The target is a hydrogenase expression/formation protein from Selenomonadaceae, and the sequence used here may represent just one domain of it.

Target sequence: MKSIYDEIVPVAPVTVLGIGNIILRDEGFGVRAMEYLEEHYSFPQEVRLLDGGTLGPELLHFVTGTEKLLILDAVAGDAAPGTVYRFENDAVMAHFQEKMSSHEIGIQDVLAWLTVTGRSIPNVVVLGMQPYELTAGLTLSPEMAAALPSFAHRAVEELVRFGVIPKERSVQRRQTA

The binder is a 63-residue minibinder.

Starting sequence: MRLSRDEFLEAARAYARRKGFDVSDEAILRRVRGAGLEPNDLDSLQYLFDFYRRRRFRELAAR

Co-folded model of the target and the binder:
């Protein structure tokens, strides 16, 4: 027999997690992209957007039990700045093991713990962009700031693949006849 | 990196607002000084970002 209880930590079926350090310019791109999505789109109830920043263990409670996880990040690969990377499922862990900045350690540890304890998230996608500027500062490089709308659209496409349909907020002037 | 007080307060207010909190300058300064920090650099600002981020997480958990 089940009893109705305390809300402990609500689990969303679909989670969008922005990670990165917003005091290091483009290293904060994942958080900034998540904020852009939050400002410019509305989301179905089953989608939760989280600003993970550089947090580690606290993320465990918010991603455990989610069915589909989209991670937004600044990804330093071998390609030119501005390159968009996509890793899915097993490739996500391989990526974190081979190339890891300090802000990725927390989420990597959480995902590894979930795997070891038999609670792996069935669908994990990392969508990231190669940074231009990683020095101290509160603003994205002009190039990554300009890329936010198109990157957010790519993130929306991933959510559509997850089976949810975000709607762009109408913030432009109305078209006049 | 060093920030003017105004730059510091504007950044802290903007971040807090994005997390759903409308906070006064006085509350920001009280928080920073209560942590033994000064309102003048990115490390102190990161402390505030983490504080508001964790506060948002606690609100989400309470729903």
């Amino acid at each position: 027999m089940k009893s109705i209880y305390d809300e402990i930590v609500p689990v969303a079926p679909v989670t969008v997690l922005g990670i990165g350090n917003i005091i290091l310019r483009d290293e904060g791109f994942g958080v900034r992209a998540m904020e852009y999505l939050e400002e410019h789109y509305s989301f179905p109830q089953e989608v939760r957007l989280l600003d993970g920043g550089t947090l580690g263990p606290e993320l465990l409670h918010f991603v455990t039990g989610t069915e589909k996880l989209l991670i937004l990040d600044a990804v330093a690969g071998d390609a030119a700045p501005g390159t968009v990377y996509r890793f899915e499922n097993d490739a996500v862990m391989a990526h974190f093991q081979e190339k890891m900045s300090s802000h990725e350690i927390g989420i990597q540890d959480v995902l590894a713990w979930l795997t070891v304890t038999g609670r792996s998230i069935p669908n994990v996608v990392v969508l990231g962009m190669q940074p231009y500027e990683l020095t101290a500062g509160l603003t994205l490089s002009p190039e990554m700031a300009a890329a936010l709308p198109s990157f957010a659209h790519r993130a929306v496409e991933e959510l559509v693949r997850f089976g949810v349909i975000p709607k762009e907020r109408s913030v432009q002037r109305r078209q006049t006849a | 990196m060093r920030l003017s007080r105004d730059e510091f307060l504007e950044a802290a207010r903007a971040y807090a607002r994005r997390k759903g909190f409308d906070v006064s300058d006085e509350a920001i300064l009280r928080r920073v000084r209560g942590a033994g920090l000064e309102p003048n650099d990115l490390d102190s600002l990161q402390y505030l970002f983490d504080f508001y981020r964790r506060r948002r997480f606690r609100e989400l958990a309470a729903r």

The site on the target takes in two loop segments, N21 to I23 and A136 to L138, a strand running through D51 into the loop at G52 to L55, and helical residues including E35, E38, E58 and F62. The binder meets it mainly with its first and third helices.

All structures and outcomes here are computed, so each verdict reflects a predicted interface and no measured affinity. Every replacement is made in the binder, and each design is compared with its parent, the best design up to that point.

## Design 1: L42M

What happens when a leucine in the binder's third helix becomes methionine?

Result: L42M underperforms the parent in silico. L42 rests against target I23, A136 and L138. Methionine keeps I23 and L138 but trades A136 for G137, while binder M1 loses its own contact with G137. Branched leucine may fit this nonpolar patch better than a longer, more flexible chain. The starting design remains the parent.

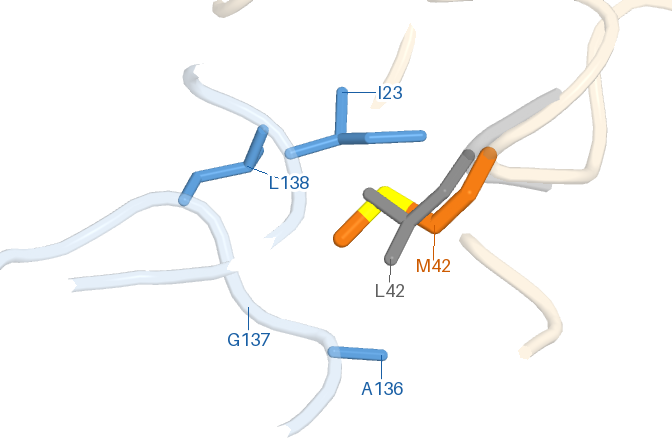
L42M is shown with the old side chain in gray, the new one in orange, and target I23, A136, G137 and L138 in blue. Throughout, dashed lines are the polar contacts of just the one model drawn; the discussion ignores those that don't recur across predictions.

## Design 2: D6E

Does lengthening an acidic side chain in the first helix matter?

Result: D6E is level with the parent by the score. Neither aspartate nor glutamate makes a lasting contact with the target, and the charge is unchanged, which probably explains the indifference. The replacement is not kept.

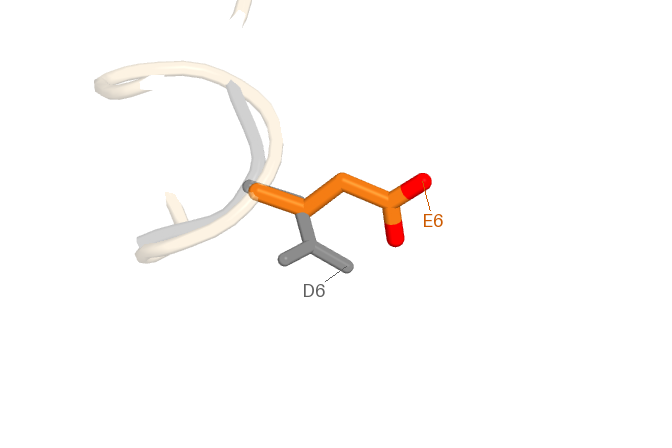
D6E is shown with no target residue near enough to draw.

## Design 3: Y15F

What follows from removing the hydroxyl of a tyrosine in the first helix?

Result: Y15F outperforms the parent in silico. Tyrosine lies against target I22 and hydrogen-bonds to target D51. Phenylalanine keeps the I22 contact without that bond, and binder F57 also leaves D51. These losses do not explain the gain, but the ring is apparently the useful part, perhaps because binder K19 and R53 already offer D51 polar partners. Y15F is carried forward.

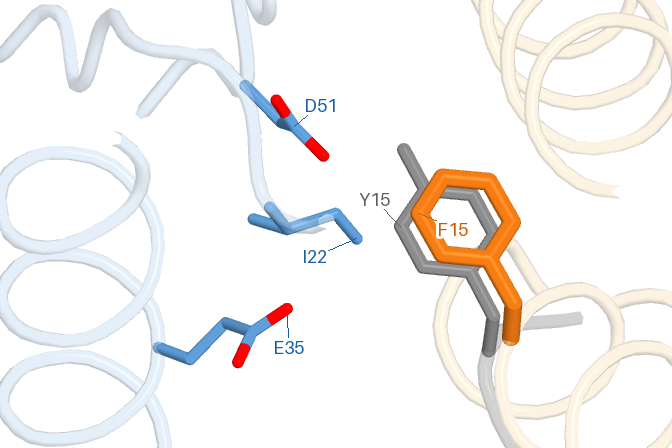
Y15F is shown beside target I22, E35 and D51.

## Design 4: F57S

How does serine fare in place of a phenylalanine late in the third helix?

Result: F57S is far inferior by the score. The ring spans target L55, E58, L59 and F62, whereas serine reaches only F62. Binder R54 gains contact with target E58, but binder R53 loses its contact with target G52 and its hydrogen bond to the D51 backbone. A small polar residue probably leaves this largely hydrophobic surface uncovered. F57 stays.

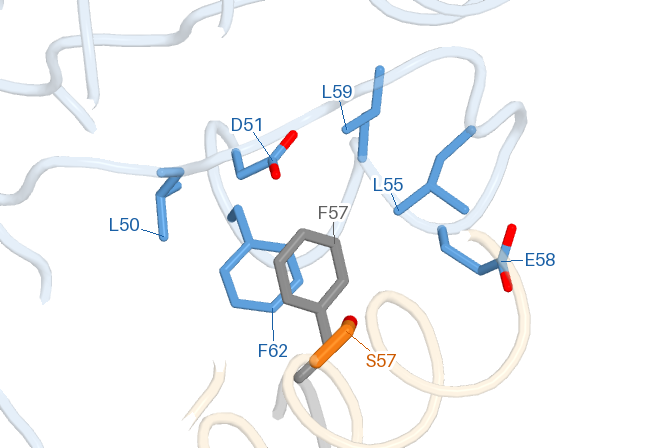
F57S is shown with target L50, D51, L55, E58, L59 and F62.

## Design 5: L45I+D50E

What do two conservative replacements in the third helix do together?

Result: L45I+D50E underperforms by a wide margin in silico. Isoleucine still meets target L138, and position 50 stays peripheral, grazing target T54 and L55 before and only T54 after. Nearby, binder L42 loses target A136 and L138, and binder F49 loses L138, although binder L3 now reaches it. Isoleucine's branching near the backbone may disturb this cluster, but the effects of the two replacements cannot be separated. Both are dropped.

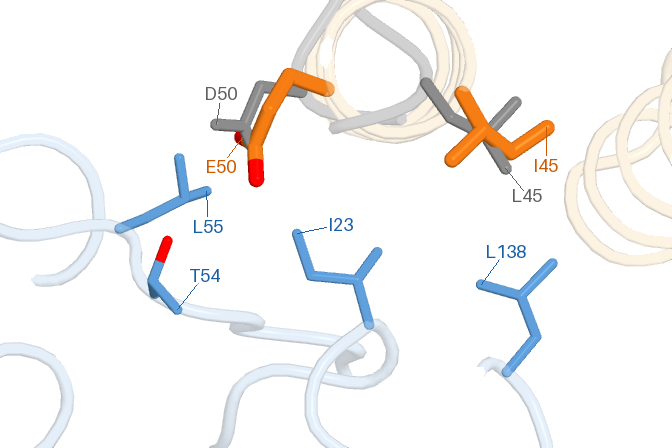
L45I+D50E is shown with target I23, T54, L55 and L138.

## Design 6: L60N

What does asparagine do near the end of the third helix?

Result: By the score, L60N is inferior to the parent. Leucine leans on target F62, while asparagine merely brushes target R48, and binder F57 loses target L59. An amide is probably a poorer neighbour for an aromatic ring, and asparagine is also less inclined to form a helix. L60 is retained.

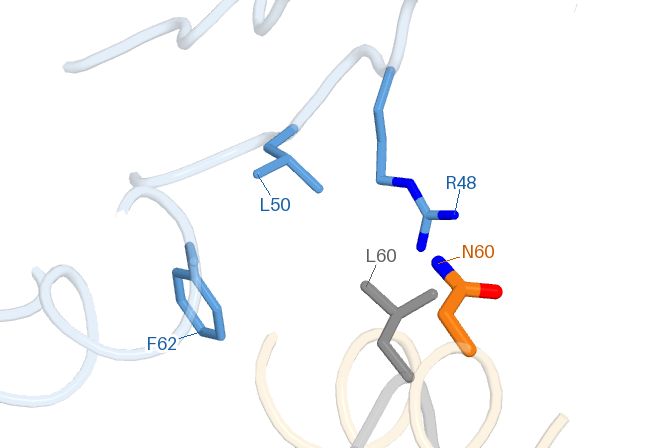
L60N is shown near target R48, L50 and F62.

## Design 7: M1G+Q46F

Suppose the first residue loses its side chain while a glutamine in the third helix becomes aromatic. What then?

Result: In silico, M1G+Q46F underperforms. M1 touches target A136 in this parent, and glycine hardly does. Phenylalanine keeps the glutamine's contact with target I23 and adds N21, but binder R53 loses its hydrogen bond to the backbone of target D51. Either replacement could be responsible, and neither is kept.

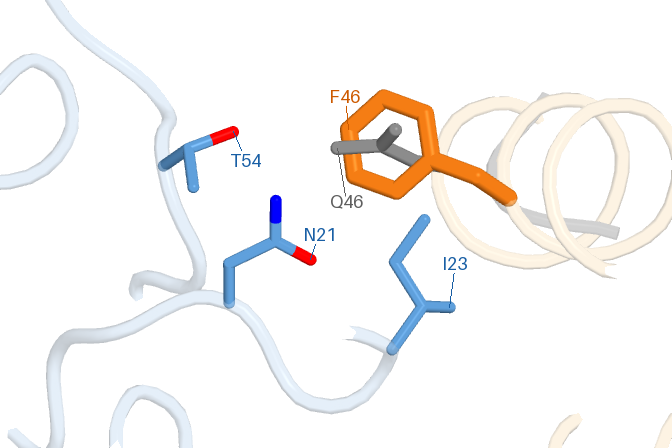
Q46F is shown beside target N21, I23 and T54.

## Design 8: R18I

How does isoleucine compare with an arginine in the first helix?

Result: R18I is markedly inferior by the score. Arginine lies against target E35 and forms a salt bridge with it, despite the like charge of target R32 close by. Isoleucine still touches E35 but cannot pair with its charge, and binder L60 loses target F62. Giving up a positive charge beside E35 may cost more than relieving the repulsion saves, and isoleucine's modest helix preference may add to the loss. R18 stays.

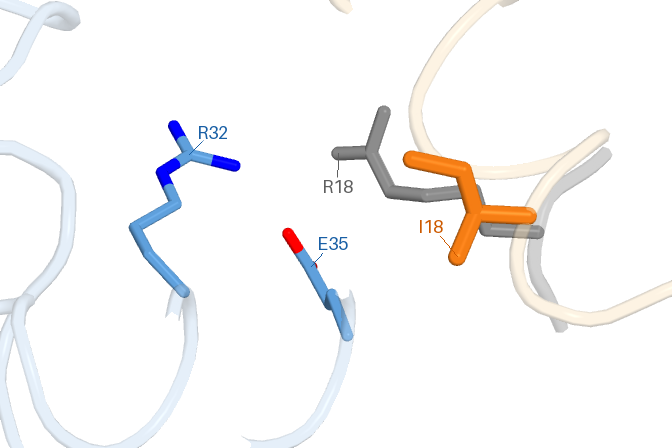
R18I is shown facing target R32 and E35.

## Design 9: D50W

What comes of placing tryptophan at the edge of the interface?

Result: D50W underperforms the parent heavily in silico. Aspartate grazes target T54 and L55, and tryptophan only grazes L55 and E58, while binder R54 loses its contact with L55. The ring may displace its neighbour without finding a seat of its own, though such small contact changes hardly account for the size of the drop. D50 is retained.

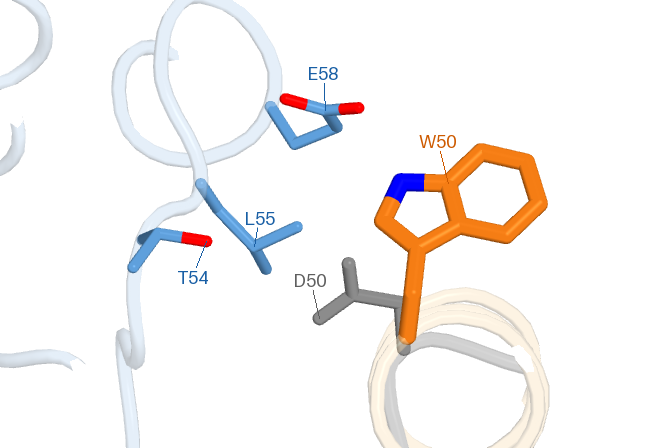
D50W is shown near target T54, L55 and E58.

## Design 10: K19R+E59A

What happens when a lysine in the first helix becomes arginine and a glutamate in the third becomes alanine?

Result: K19R+E59A is superior by the score. In this parent, K19 touches and forms a salt bridge with target D51, whereas arginine bridges both E35 and D51. Position 59 has no steady target contact before or after, and binder R53 gives up its hydrogen bond to the D51 backbone. Arginine's broad guanidinium group plausibly suits the two carboxylates, but removing a negative charge near an acidic site could also help. Both replacements pass into the new parent.

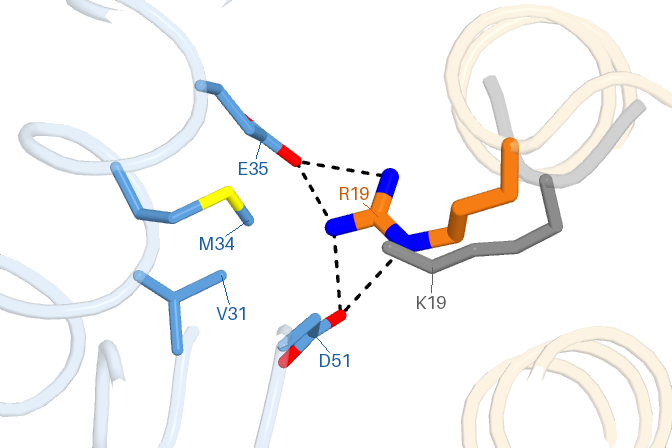
K19R is shown with target V31, M34, E35 and D51.

## Design 11: F57L

How does leucine fare at position 57?

Result: F57L outperforms the parent in silico. Phenylalanine here contacts target L50, L55, L59 and F62, and leucine keeps only L50 and F62, so the contacts alone do not explain the improvement. Taken with F57S, it suggests that the position needs a substantial nonpolar side chain, with leucine perhaps fitting more easily than a rigid ring. F57L is carried forward.

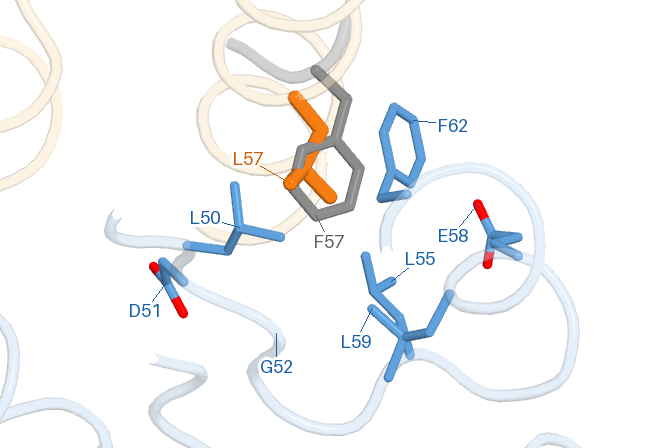
F57L is shown among target residues including L50, L55, L59 and F62.

## Design 12: R19Y

What does tyrosine do at position 19?

Result: R19Y is far inferior by the score. The parent's arginine forms salt bridges with target E35 and D51. With tyrosine, the binder cannot be placed reliably, so there are no new contacts to interpret. A bulky neutral ring is presumably a poor substitute between two acids. R19 stays.

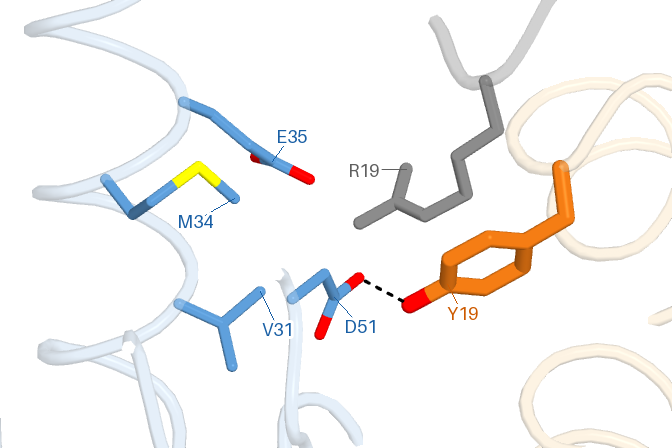
R19Y is shown with target V31, M34, E35 and D51.

## Design 13: R19G+R54H

What if one arginine becomes glycine and another becomes histidine?

Result: In silico, R19G+R54H underperforms by a large margin. Glycine has no lasting target contact, so the bridges to E35 and D51 disappear. R54 lies against target L55 and E58 and pairs with the charge of E58, while the shorter, mostly neutral histidine only touches E58. Binder L57 also loses target L50. Lost charge pairing is a likely cause, and glycine may weaken the helix, but each replacement's share is unknown. Neither is kept.

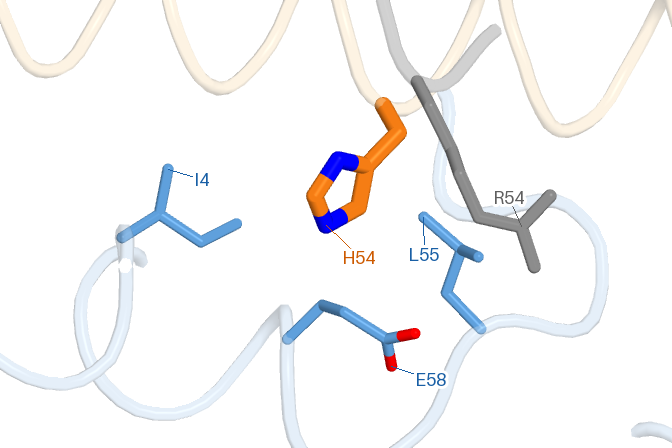
R54H is shown with target I4, L55 and E58.

## Design 14: R18L

How does leucine compare with arginine at position 18?

Result: The score rates R18L inferior to the parent. Both side chains rest on target E35, and binder R19 gains a packing contact there. R18 forms no salt bridge in this parent, so the contacts leave the decline unexplained. As with R18I, the loss of positive charge near an acidic surface may matter, even without a direct pairing. R18 is retained.

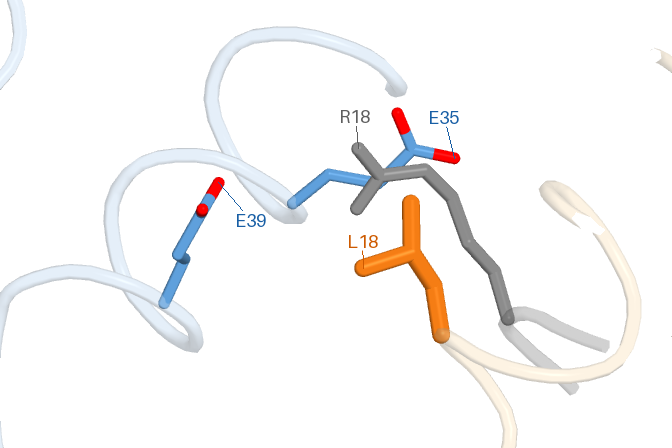
R18L is shown beside target E35 and E39.

## Design 15: S4T

Does an extra methyl group in the binder's opening loop make a difference?

Result: S4T performs about the same as the parent in silico. Neither serine nor threonine engages the target steadily. Binder M1 picks up target A136, with no evident benefit. The parent is unchanged.

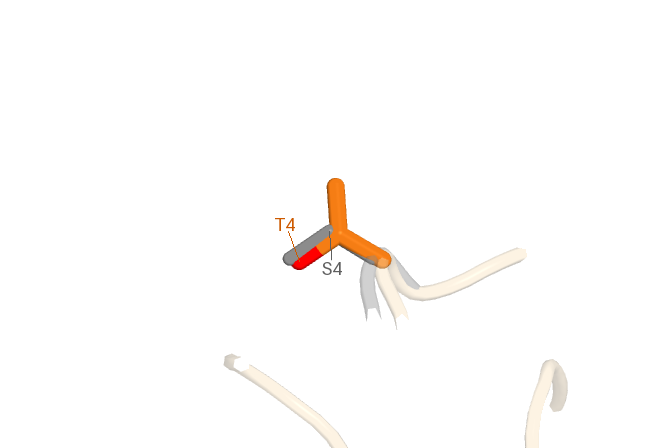
S4T is shown with no target residue close enough to appear.

## Design 16: R19Q+R53I

What happens when the two arginines that meet target D51 become glutamine and isoleucine?

Result: R19Q+R53I is greatly inferior by the score. Glutamine offers a hydrogen bond to D51 in place of salt bridges to target E35 and D51. R53 runs along target D51, G52, G53 and L55 and forms its own bridge to D51. Isoleucine touches only D51 and L55, and binder L57 loses target L50. Leaving D51 without either positive partner probably hurts, though the pair cannot tell us which replacement costs more. Both are dropped.

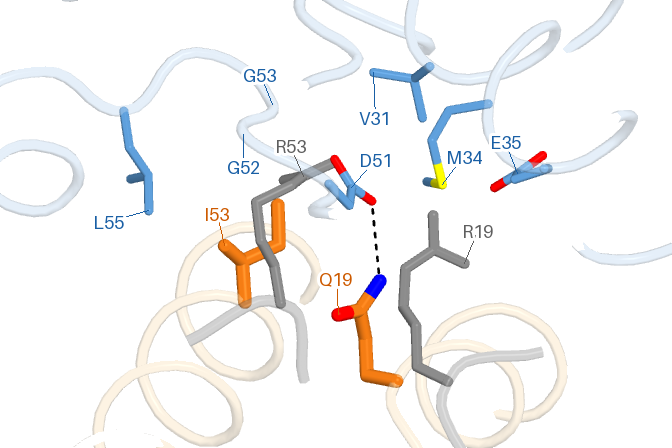
R19Q+R53I is shown with target residues including E35, D51, G52, G53 and L55.

## Design 17: R53M

How does methionine, long but uncharged, fare at position 53?

Result: R53M underperforms sharply in silico. Methionine keeps contact with target D51 and G53 but loses G52, L55 and the salt bridge. Binder L60 gains target F62, while binder L57 loses target L50. This single replacement shows that R53 matters even with R19 present, probably because it combines reach along the loop with a charge for D51. R53 stays.

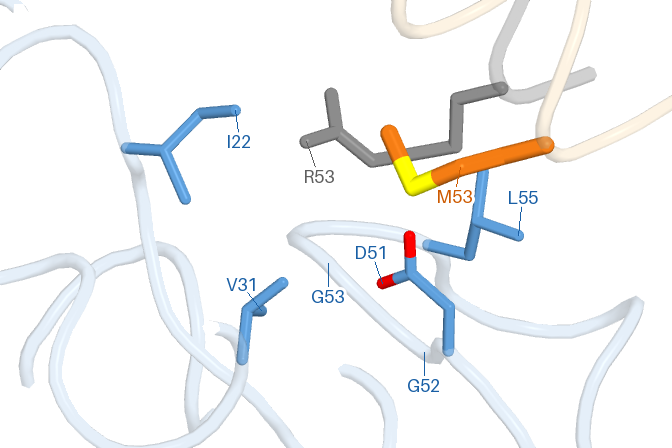
R53M is shown with target residues including D51, G52, G53 and L55.

## Design 18: R53L+R54M

What follows when two adjacent arginines become leucine and methionine?

Result: By the score, R53L+R54M is far inferior. In the parent, R53 pairs with target D51, R54 pairs with target E58, and both touch target L55. The new design yields no trustworthy binding arrangement. Neither nonpolar residue can form a salt bridge, and R53M suggests that losing R53 might be enough, so the part played by R54M is uncertain. Neither is kept.

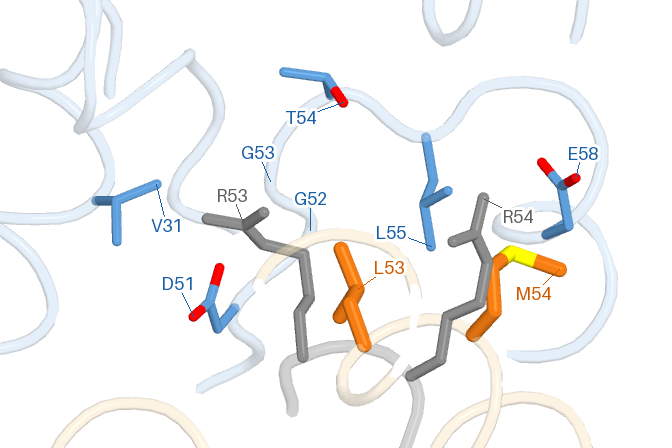
R53L+R54M is shown with target residues including D51, G53, L55 and E58.

## The best design

Design 11 is the best overall, carrying Y15F+K19R+F57L+E59A. It far outperforms the starting design in silico, and its interface is predicted with confidence.

Final sequence: MRLSRDEFLEAARAFARRRGFDVSDEAILRRVRGAGLEPNDLDSLQYLFDFYRRRRLRALAAR

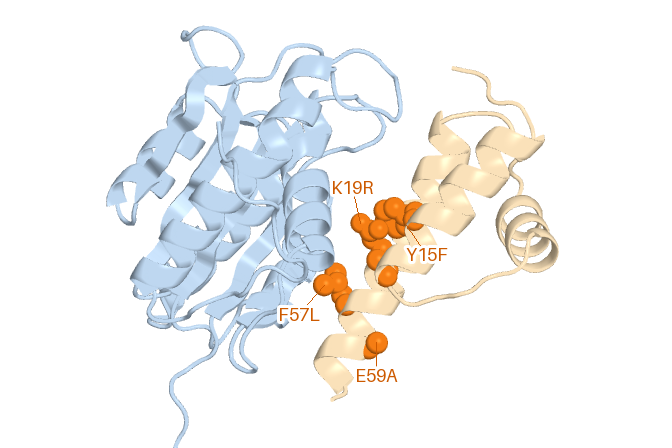
The final complex is shown with the target in pale blue, the binder in pale orange, and the side chains that differ from the start as orange spheres.

## What this target wants

The predictions favor positive charge along the target's acidic residues. Binder R19 bridges target E35 and D51, and R53 pairs with D51 while lying along the glycine loop. R18 beside target E35 does better than either nonpolar alternative. Binder R54 pairs with target E58 and R56 with target E38, although R54 is never replaced alone and R56 is untested.

They also favor well-fitted nonpolar side chains on two patches. Binder F15, L42, L45 and F49 together cover target I22, I23 and L138, with binder Q46 hydrogen-bonding to target N21 alongside. Phenylalanine is preferred to tyrosine at 15, and leucine to methionine at 42. At the patch formed by target L50 and F62, leucine is the best residue tried at binder position 57, and it is preferred to asparagine at 60.

The computed results argue against neutral residues in place of the interface arginines, small polar residues facing target F62, and tryptophan at binder position 50. Conservative replacements at positions 4 and 6, away from the target, make little predicted difference.